# Changes to a helical minibinder against pseudoazurin

The target was pseudoazurin from Alphaproteobacteria.

Target sequence: MIRTLTTSVALATLLAGAAFAETFEVQMLNKGSDGERMVFEPAFIQAAPGDTIKFIASDKGHNAETAKGMLPDGAEPFKGKINEEIEVTLDTEGVYGVICKPHYAMGMVMTIAVGDVEIPEDFLEGRVPKKAKARFTAQLENF

Starting binder: QEELEEAIEEFIFDVEDMIDNVREMIKEDGGDKKQIRNVVDQNLEALKEELEELIELLEEEEEEQ

Predicted complex (target, then binder):
């Protein structure tokens, strides 16, 4: 019993440390596992403040950047160059729309929720290409 | 028909947005011709698919008359 308690305390300490920040990897792909063209995988991430998103240039010709008007107030926008693998740490709670700029019209978009948040009512009311709007809409069903 | 007119305006908006996005990529990327060609070709194919959907809508309205 005493040895079991000591092991449990050590594991709890490790888990508590790991729960402070996570890194999520997102692939930028010409073709996703579901057969869709020009995608981020995963297309939806539930993160916590302080988590990091790493964008992997799995295929050439893509970047990752925040869509205009699709980030929480006070959050800093980010914009990678084409083929650049960026790492972004997200501290501000809210919903982030992330796009590949050259393929935005083809629907290359993803959504990141930071914290336990609700979708802003006007999230999709800006100028959003038809296919991108459809993909965002599907991603927002995760809320 | 209003549904057809809305589809036409959506198509025009998507064409304009695609042009703007490709223009920005060219400005930022510094003229990598092979990459520019591939991205432009991919976007043109997507526009063609959208146009085919618009044409199908137009053909459906002609059959109903």
């Amino acid at each position: 019993m005493i040895r079991t308690l000591t092991t449990s305390v050590a594991l709890a300490t490790l888990l508590a440390g790991a729960a402070f920040a996570e890194t999520f990897e997102v692939q930028m792909l010409n073709k996703g596992s579901d057969g869709e063209r020009m995608v981020f995988e995963p297309a939806f991430i539930q993160a916590a403040p302080g988590d990091t998103i790493k964008f992997i240039a799995s295929d050439k010709g893509h970047n990752a950047e925040t869509a205009k008007g699709m980030l929480p107030d006070g959050a800093e926008p980010f914009k990678g160059k084409i083929n650049e693998e960026i790492e972004v740490t997200l501290d501000t709670e809210g919903v982030y729309g992330v796009i590949c700029k050259p393929h935005y019209a083809m629907g290359m978009v993803m959504t990141i929720a930071v914290g336990d948040v609700e979708i802003p009512e006007d999230f999709l009311e800006g100028r959003v290409p038809k296919k991108a709007k459809a993909r965002f809409t599907a991603q927002l069903e995760n809320f | 028909q209003e549904e057809l007119e809305e589809a036409i305006e959506e198509f025009i908006f998507d064409v304009e947005d695609m042009i703007d996005n490709v223009r920005e990529m060219i400005k930022e990327d510094g003229g990598d011709k092979k990459q520019i060609r591939n991205v432009v070709d991919q976007n043109l194919e997507a526009l063609k698919e959208e146009l085919e959907e618009l044409i199908e809508l137009l053909e459906e309205e002609e059959e109903e008359q």

Every effect reported here rests on a computed assessment of a predicted interface, so neither structures nor outcomes were measured.

## Round 1: p.Glu10Lys/p.Glu16Leu/p.Ala46Ser

The variant p.Glu10Lys/p.Glu16Leu/p.Ala46Ser ranked lower than the starting design, which remained the parent. Binder Glu10 had grazed target Lys130, Glu16 had formed a salt bridge with target Arg127, and Ala46 had rested on target Met106. The variant could not be placed reliably, but removing two acids beside a basic patch was a plausible cause.

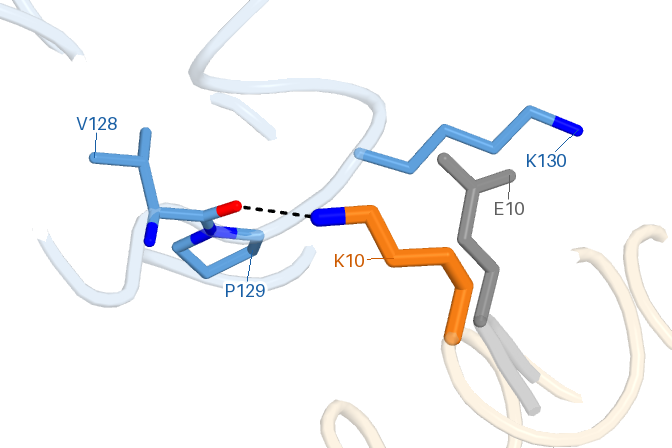
The p.Glu10Lys change near target Val128, Pro129 and Lys130, with the old side chain gray, the new one orange and target residues blue. Here and below, any dashes link polar atoms that lie close in one sampled model; some don't hold up in repeat predictions, and the text doesn't count them.

## Round 2: p.Asp14Asn/p.Asp29Gly/p.Glu45Asp

With p.Asp14Asn/p.Asp29Gly/p.Glu45Asp, predicted binding was essentially unchanged and the parent stayed. Binder Asn14 touched target Ala105, while Glu10 took over Asp14's contacts with target Pro129 and the Lys130 backbone. Position 29 remained unengaged. Salt bridges from binder positions 16, 28 and 45 disappeared, and one formed between Asp17 and target Lys101, suggesting that these charge pairs could be traded.

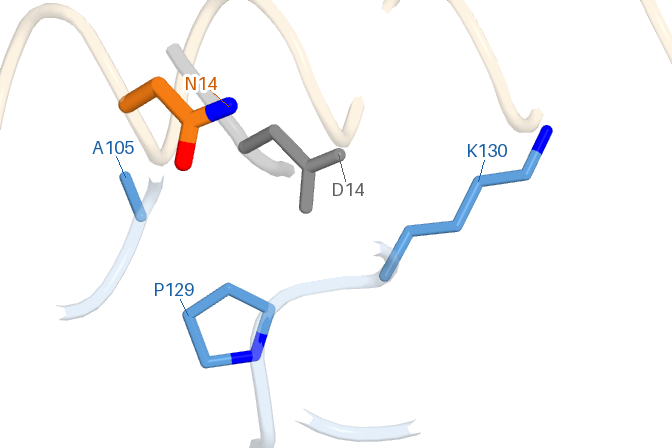
The p.Asp14Asn change beside target Ala105, Pro129 and Lys130.

## Round 3: p.Asn21Asp/p.Glu28Gln/p.Val39Leu

Computed binding fell sharply with p.Asn21Asp/p.Glu28Gln/p.Val39Leu. In the parent, binder Asn21 lay against target Lys101, Glu28 paired with target Lys79, and Val39 sat on target Pro102. No trustworthy model of the new complex emerged, so the effects of moving a charge and reshaping a hydrophobic contact could not be separated.

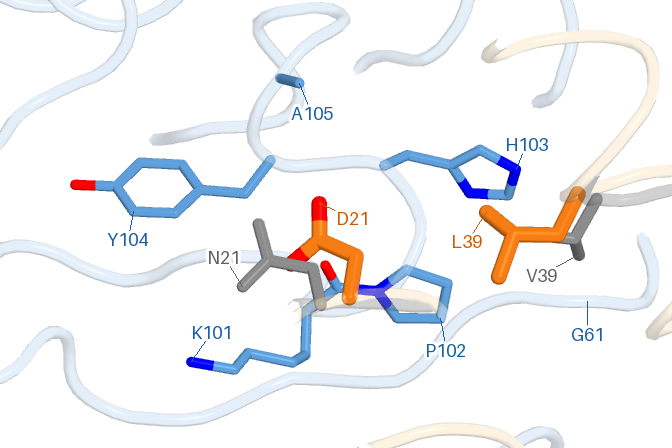
The p.Asn21Asp/p.Val39Leu changes overlaid on the parent's pose, near target Gly61 and Lys101 through Ala105.

## Round 4: p.Glu28Lys/p.Gln35Ile/p.Gln42Lys

The combination p.Glu28Lys/p.Gln35Ile/p.Gln42Lys ranked far lower than the parent. Binder Gln42 had lain against target Met38 and Met106 and hydrogen-bonded to His103, whereas Gln35 only brushed the target. The variant's placement was uncertain. A lysine at 42 probably suited that largely nonpolar site poorly, and one at 28 would have faced the like charge of target Lys79.

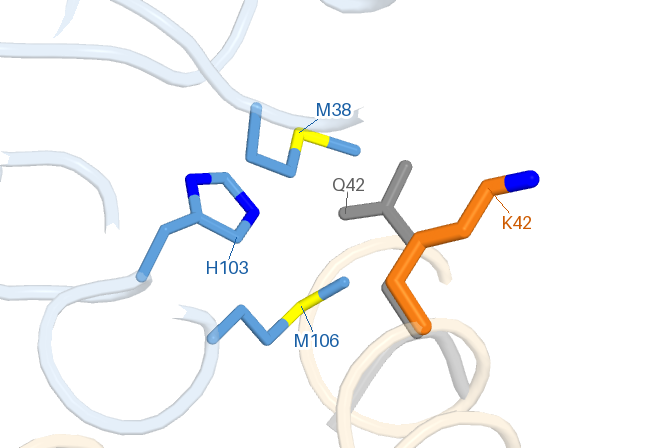
The p.Gln42Lys change overlaid on the parent's pose, with target Met38, His103 and Met106.

## Round 5: p.Met25Val/p.Gln42Trp

Predicted binding was weaker for p.Met25Val/p.Gln42Trp, and the variant found no convincing position on the target. Valine may have been too short to reach target Ile82 as binder Met25 had. Tryptophan, for its part, could hardly reproduce the slim shape and amide with which Gln42 met target His103.

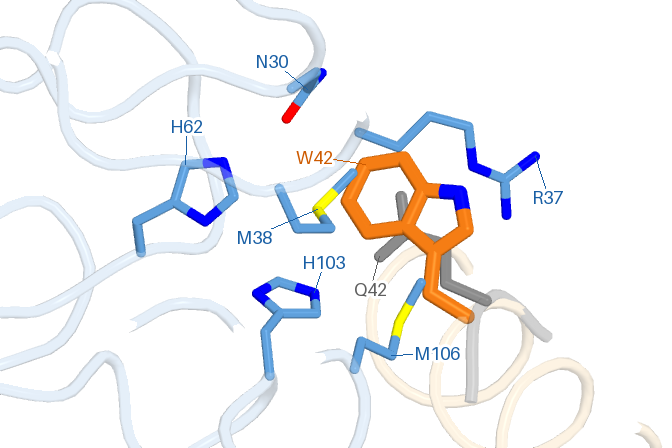
The p.Gln42Trp change among target Asn30, Arg37, Met38, His62, His103 and Met106.

## Round 6: p.Phe13Trp/p.Glu49Ile/p.Glu53Tyr

Introducing p.Phe13Trp/p.Glu49Ile/p.Glu53Tyr lowered computed binding. Binder Phe13 had leaned on target Arg127, and Glu49 and Glu53 had paired with target Arg37 and Lys130, respectively. Without a dependable structure the cause stayed open, although losing both acids seemed a likelier problem than exchanging one aromatic ring for another.

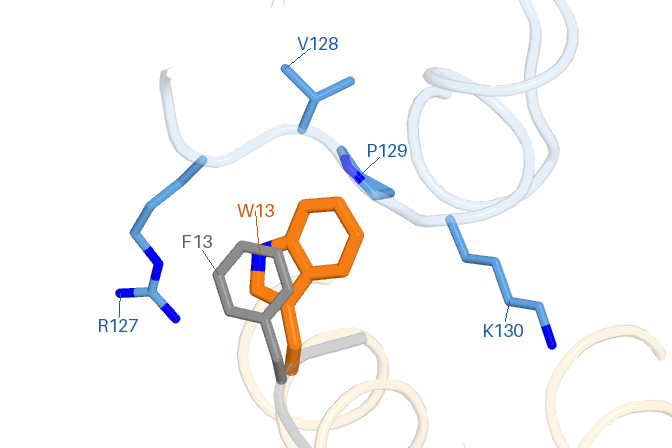
The p.Phe13Trp change overlaid on the parent's pose, beside target Arg127 through Lys130.

## Round 7: p.Asp29Glu/p.Ala46Pro/p.Glu53Asp

The parent also ranked higher than p.Asp29Glu/p.Ala46Pro/p.Glu53Asp, whose binding mode was unresolved. Proline lacks the backbone NH needed within a helix, so it may have distorted the binder's second helix where Ala46 met target Met106. The shorter Asp53 might also have fallen short of target Lys130. Binder Asp29 had no stable contact to lose.

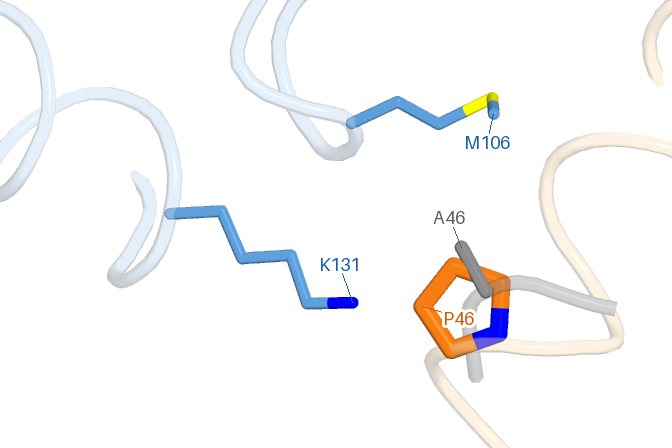
The p.Ala46Pro change near target Met106 and Lys131.

## Round 8: p.Phe13Tyr/p.Glu64Asn

The pair p.Phe13Tyr/p.Glu64Asn left the ranking about level and was not kept. Binder Tyr13 lay against target Arg127 just as phenylalanine had, so the hydroxyl was apparently tolerated without adding much. Position 64, at the binder's C-terminal end, made no lasting contact in either form.

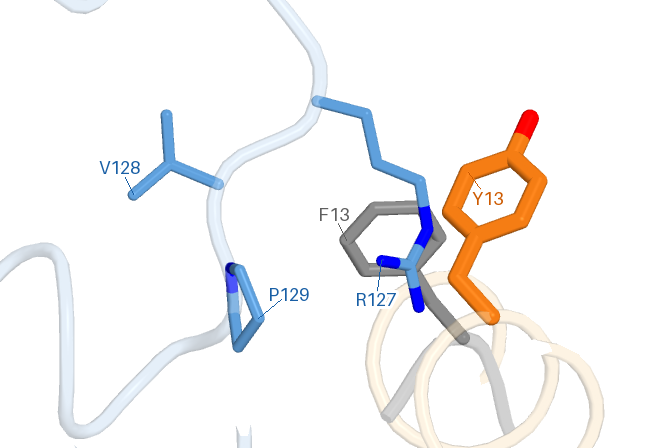
The p.Phe13Tyr change beside target Arg127, Val128 and Pro129.

## Round 9: p.Gln35Thr/p.Val39Ile

Computed binding went up with p.Gln35Thr/p.Val39Ile, which became the new parent. Binder Ile39 covered target Pro102, as valine had. Gln35 had brushed target Gly61, Ile82 and Asn83, whereas Thr35 brushed only Ile82. Isoleucine keeps valine's β-branch and adds a carbon, which may have improved the fit against the proline ring, but neither change was tested alone.

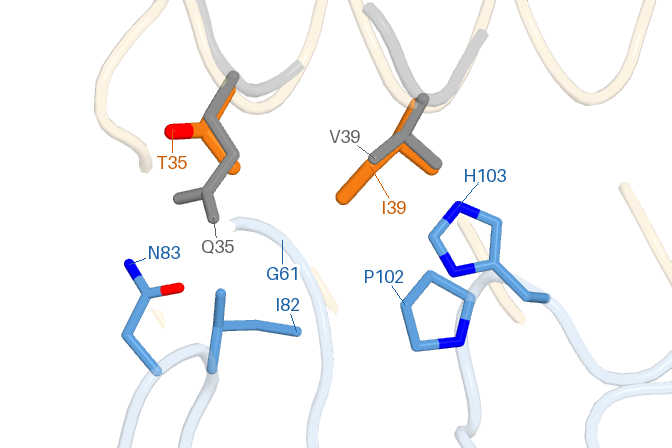
The p.Gln35Thr/p.Val39Ile changes with target Gly61, Ile82, Asn83, Pro102 and His103.

## Round 10: p.Phe13Gly/p.Glu49Asp

Predicted binding hardly moved with p.Phe13Gly/p.Glu49Asp, and the parent was retained. Binder Phe13 had spanned target Arg127, Val128 and Pro129, while glycine only grazed Arg127. Asp49 lost the salt bridge to target Arg37, and Asn21 lost its hydrogen bond to the target Lys101 backbone. A new pairing of binder Asp17 with Arg127 may have compensated. Here the ring at 13 appeared dispensable.

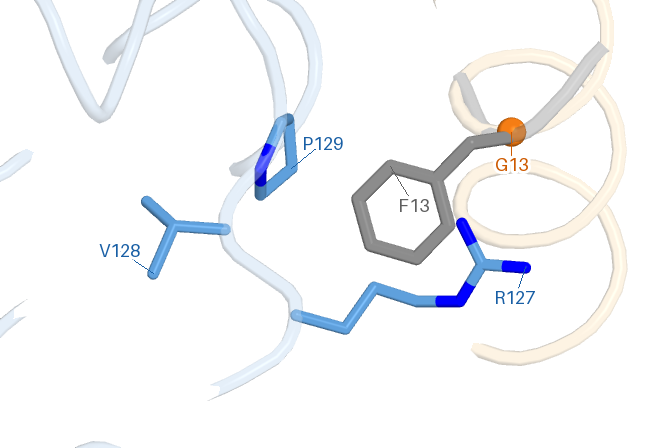
The p.Phe13Gly change beside target Arg127, Val128 and Pro129.

## Round 11: p.Phe13Tyr/p.Glu16Gln/p.Ile39Leu

The variant p.Phe13Tyr/p.Glu16Gln/p.Ile39Leu ranked lower than the parent. Binder Gln16 lost the salt bridge to target Arg127, although Asp17 left target Pro129 to form one instead. Tyr13 touched only Arg127, and Leu39 still sat on target Pro102. Since tyrosine had been harmless earlier, the missing charge or leucine's different branching seemed more likely responsible.

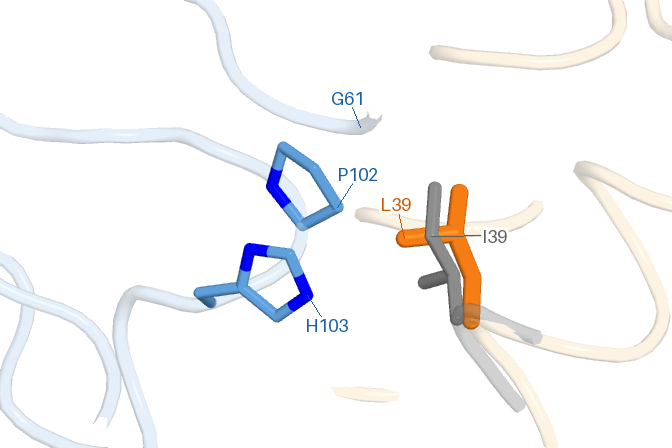
The p.Ile39Leu change near target Gly61, Pro102 and His103.

## Round 12: p.Asp14Ser/p.Glu16Arg/p.Thr35Gly

Computed binding went down with p.Asp14Ser/p.Glu16Arg/p.Thr35Gly. None of the new binder residues held a steady contact. Position 14 gave up target Pro129 and the Lys130 backbone, position 16 gave up Arg127, and position 35 no longer brushed Ile82. Binder Asp17 also slipped off Pro129. Making this face more positive probably worked against its approach to the basic target loop.

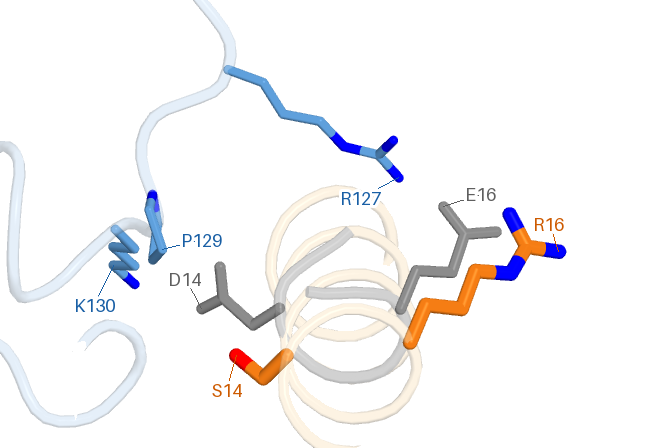
The p.Asp14Ser/p.Glu16Arg changes opposite target Arg127, Pro129 and Lys130.

## Round 13: p.Glu28Gln/p.Asn43Thr/p.Glu50Lys

For p.Glu28Gln/p.Asn43Thr/p.Glu50Lys, predicted binding was weaker and no reliable complex was obtained. Binder Asn43 had hydrogen-bonded to the backbone of target Pro102, which the shorter threonine might not reach. The other changes removed the acid paired with target Lys79 and put a positive charge near target Lys130, so each offered a possible explanation.

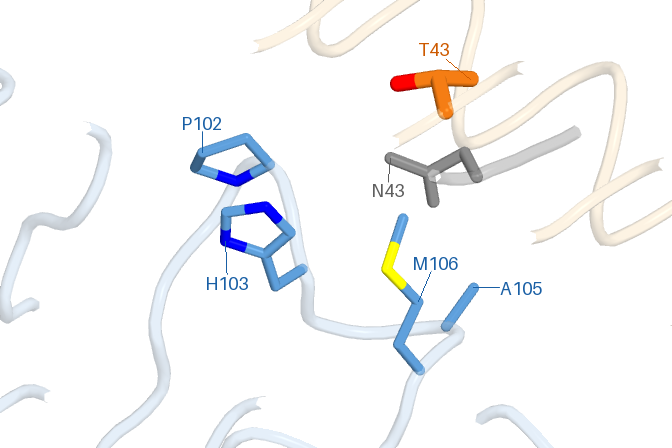
The p.Asn43Thr change with target Pro102, His103, Ala105 and Met106.

## Round 14: p.Asp29Glu/p.Ala46Gly/p.Lys48Val

The set p.Asp29Glu/p.Ala46Gly/p.Lys48Val ranked lower. Binder Glu29 gained packing and a backbone hydrogen bond at target Ile82, which aspartate had only skimmed, but Gly46 lost target Met106. Position 48 stayed out of contact. The lost methyl group, together with the poor helix propensities of glycine and valine, may have outweighed the added contacts.

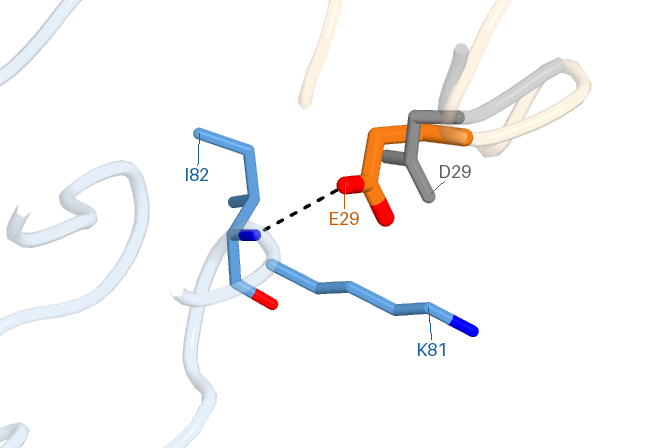
The p.Asp29Glu change beside target Lys81 and Ile82.

## Round 15: p.Phe13Tyr/p.Met18Val/p.Ala46Phe

Predicted binding was stronger with p.Phe13Tyr/p.Met18Val/p.Ala46Phe, and all three changes passed into the next parent. Binder Phe46 covered target Ala105 as well as Met106. Tyr13 kept only target Arg127, and Val18 skimmed Ala105 as methionine had. Binder Asp14 let go of target Pro129 and Lys130, and Gln42 of Met106. The larger nonpolar surface at 46 was the most plausible source of the gain, though it was not isolated.

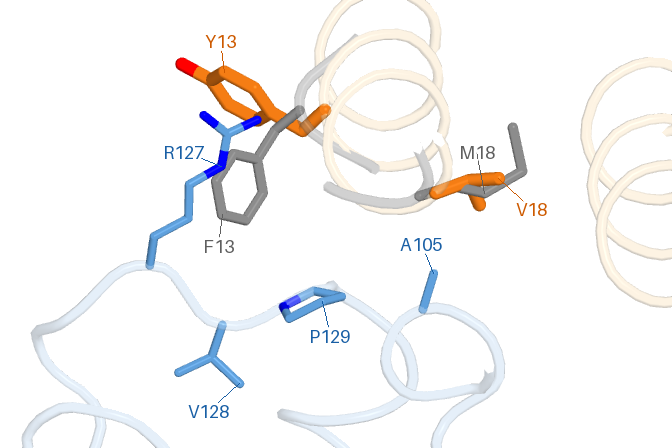
The p.Phe13Tyr/p.Met18Val changes with target Ala105, Arg127, Val128 and Pro129.

## Round 16: p.Tyr13Trp/p.Val18Leu/p.Phe46Leu

The variant p.Tyr13Trp/p.Val18Leu/p.Phe46Leu ranked about even with the parent and was not carried forward. Binder Trp13 stayed on target Arg127 and added a hydrogen bond through its own backbone. Leu18 lost touch with the target, and Leu46 kept target Ala105 but not Met106. Binder Glu10 gained target Pro129 and the Lys130 backbone, while Glu28 and Glu49 lost their salt bridges. Position 46 apparently did not require an aromatic ring.

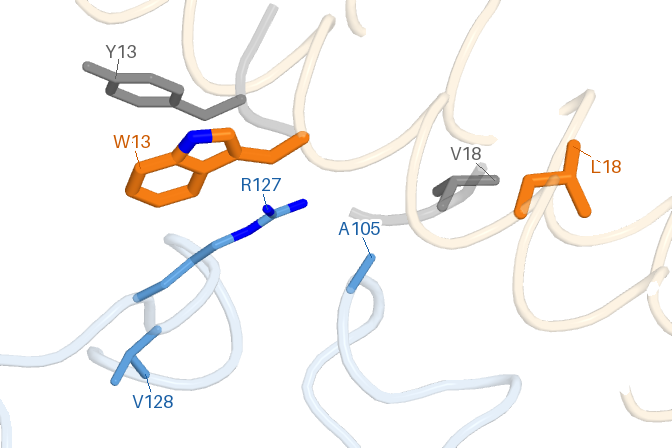
The p.Tyr13Trp/p.Val18Leu changes near target Ala105, Arg127 and Val128.

## Round 17: p.Glu10Gln/p.Glu28Ala/p.Asp29Arg

Computed binding dropped with p.Glu10Gln/p.Glu28Ala/p.Asp29Arg. Binder Gln10 still lay against target Lys130 but could not keep the salt bridge. Ala28 lost target Lys79, and Arg29 lost the packing and backbone hydrogen bond that Asp29 made with target Ile82 in this parent. Stripping three acids from a binder facing several lysines probably accounted for the decline.

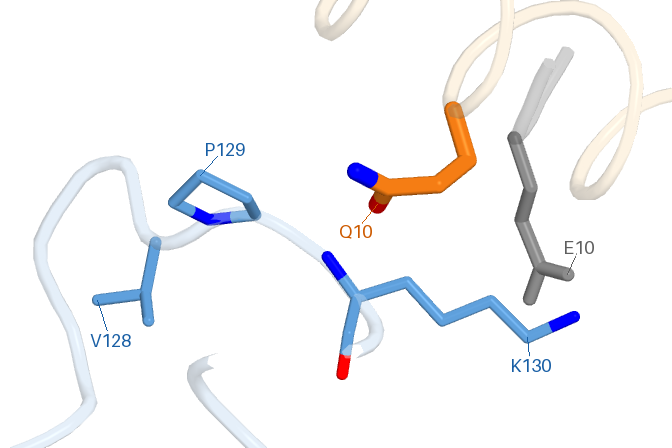
The p.Glu10Gln change beside target Val128, Pro129 and Lys130.

## Round 18: p.Glu10Asp/p.Asp17Val/p.Lys48Gln

With p.Glu10Asp/p.Asp17Val/p.Lys48Gln the design ranked far higher, and the changes were kept. Binder Asp17 had only grazed target Ala105 and Pro129, whereas Val17 settled against both and against Tyr104. Asp10 switched its salt bridge from target Lys130 to Arg127, which also gained a hydrogen bond from the binder Glu9 backbone. Binder Tyr13 extended onto target Val128, and position 48 stayed clear of the target. Replacing a carboxylate with valine on a nonpolar patch seemed the likeliest contribution, though the changes came together.

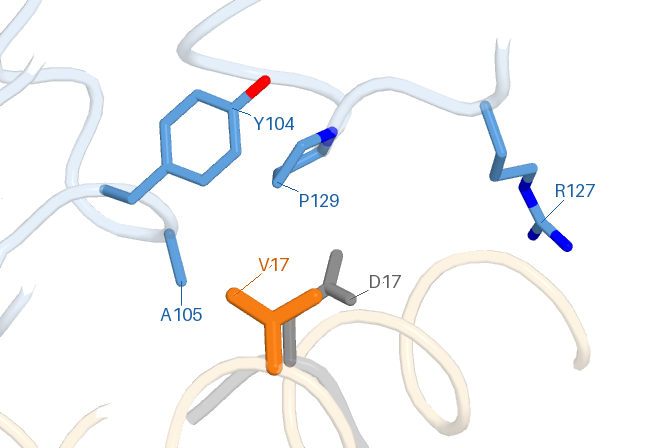
The p.Asp17Val change among target Tyr104, Ala105, Arg127 and Pro129.

## The final design

The round 18 design was the best overall, ranking far higher than the start with a confidently predicted interface. It carried p.Glu10Asp/p.Phe13Tyr/p.Asp17Val/p.Met18Val/p.Gln35Thr/p.Val39Ile/p.Ala46Phe/p.Lys48Gln.

Final sequence: QEELEEAIEDFIYDVEVVIDNVREMIKEDGGDKKTIRNIVDQNLEFLQEELEELIELLEEEEEEQ

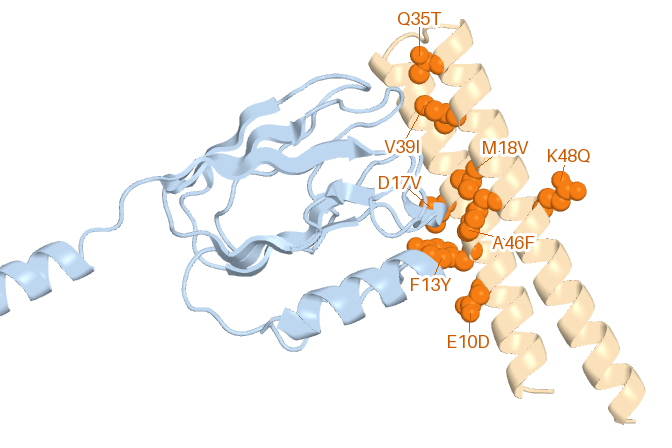
The whole final complex, with the target pale blue, the binder pale orange and side chains that differ from the start as orange spheres.

## What this target wants from a binder

The predictions favored a nonpolar center. Binder Val17 met target Tyr104, Ala105 and Pro129, Phe46 covered Ala105 and Met106, Ile39 sat on Pro102, and Met25 bridged Ile82 and Pro102. Position 46 did well with a large hydrophobic residue and position 39 with a β-branched one. Tyr13 lay along target Arg127 to Pro129, but that position tolerated very different side chains.

Amides supplied the hydrogen bonds beside this patch: binder Gln42 to target His103, Asn43 to the Pro102 backbone, and Asn21 to the Lys101 backbone. Every variant that replaced one ranked lower, though always alongside other changes.

Around the rim the predictions favored acids, with binder Asp10 paired to target Arg127, Glu24 to Lys101, Glu28 to Lys79 and Glu49 to Arg37. Individual salt bridges came and went at little computed cost, yet every variant that removed the acid at binder position 10, 16 or 28 ranked lower, suggesting that overall charge mattered more than any one pair.

The predictions argued against adding positive charge opposite these basic residues, against leucine at binder position 39, and against serine, proline or glycine at 46, each judged only in combination with other changes.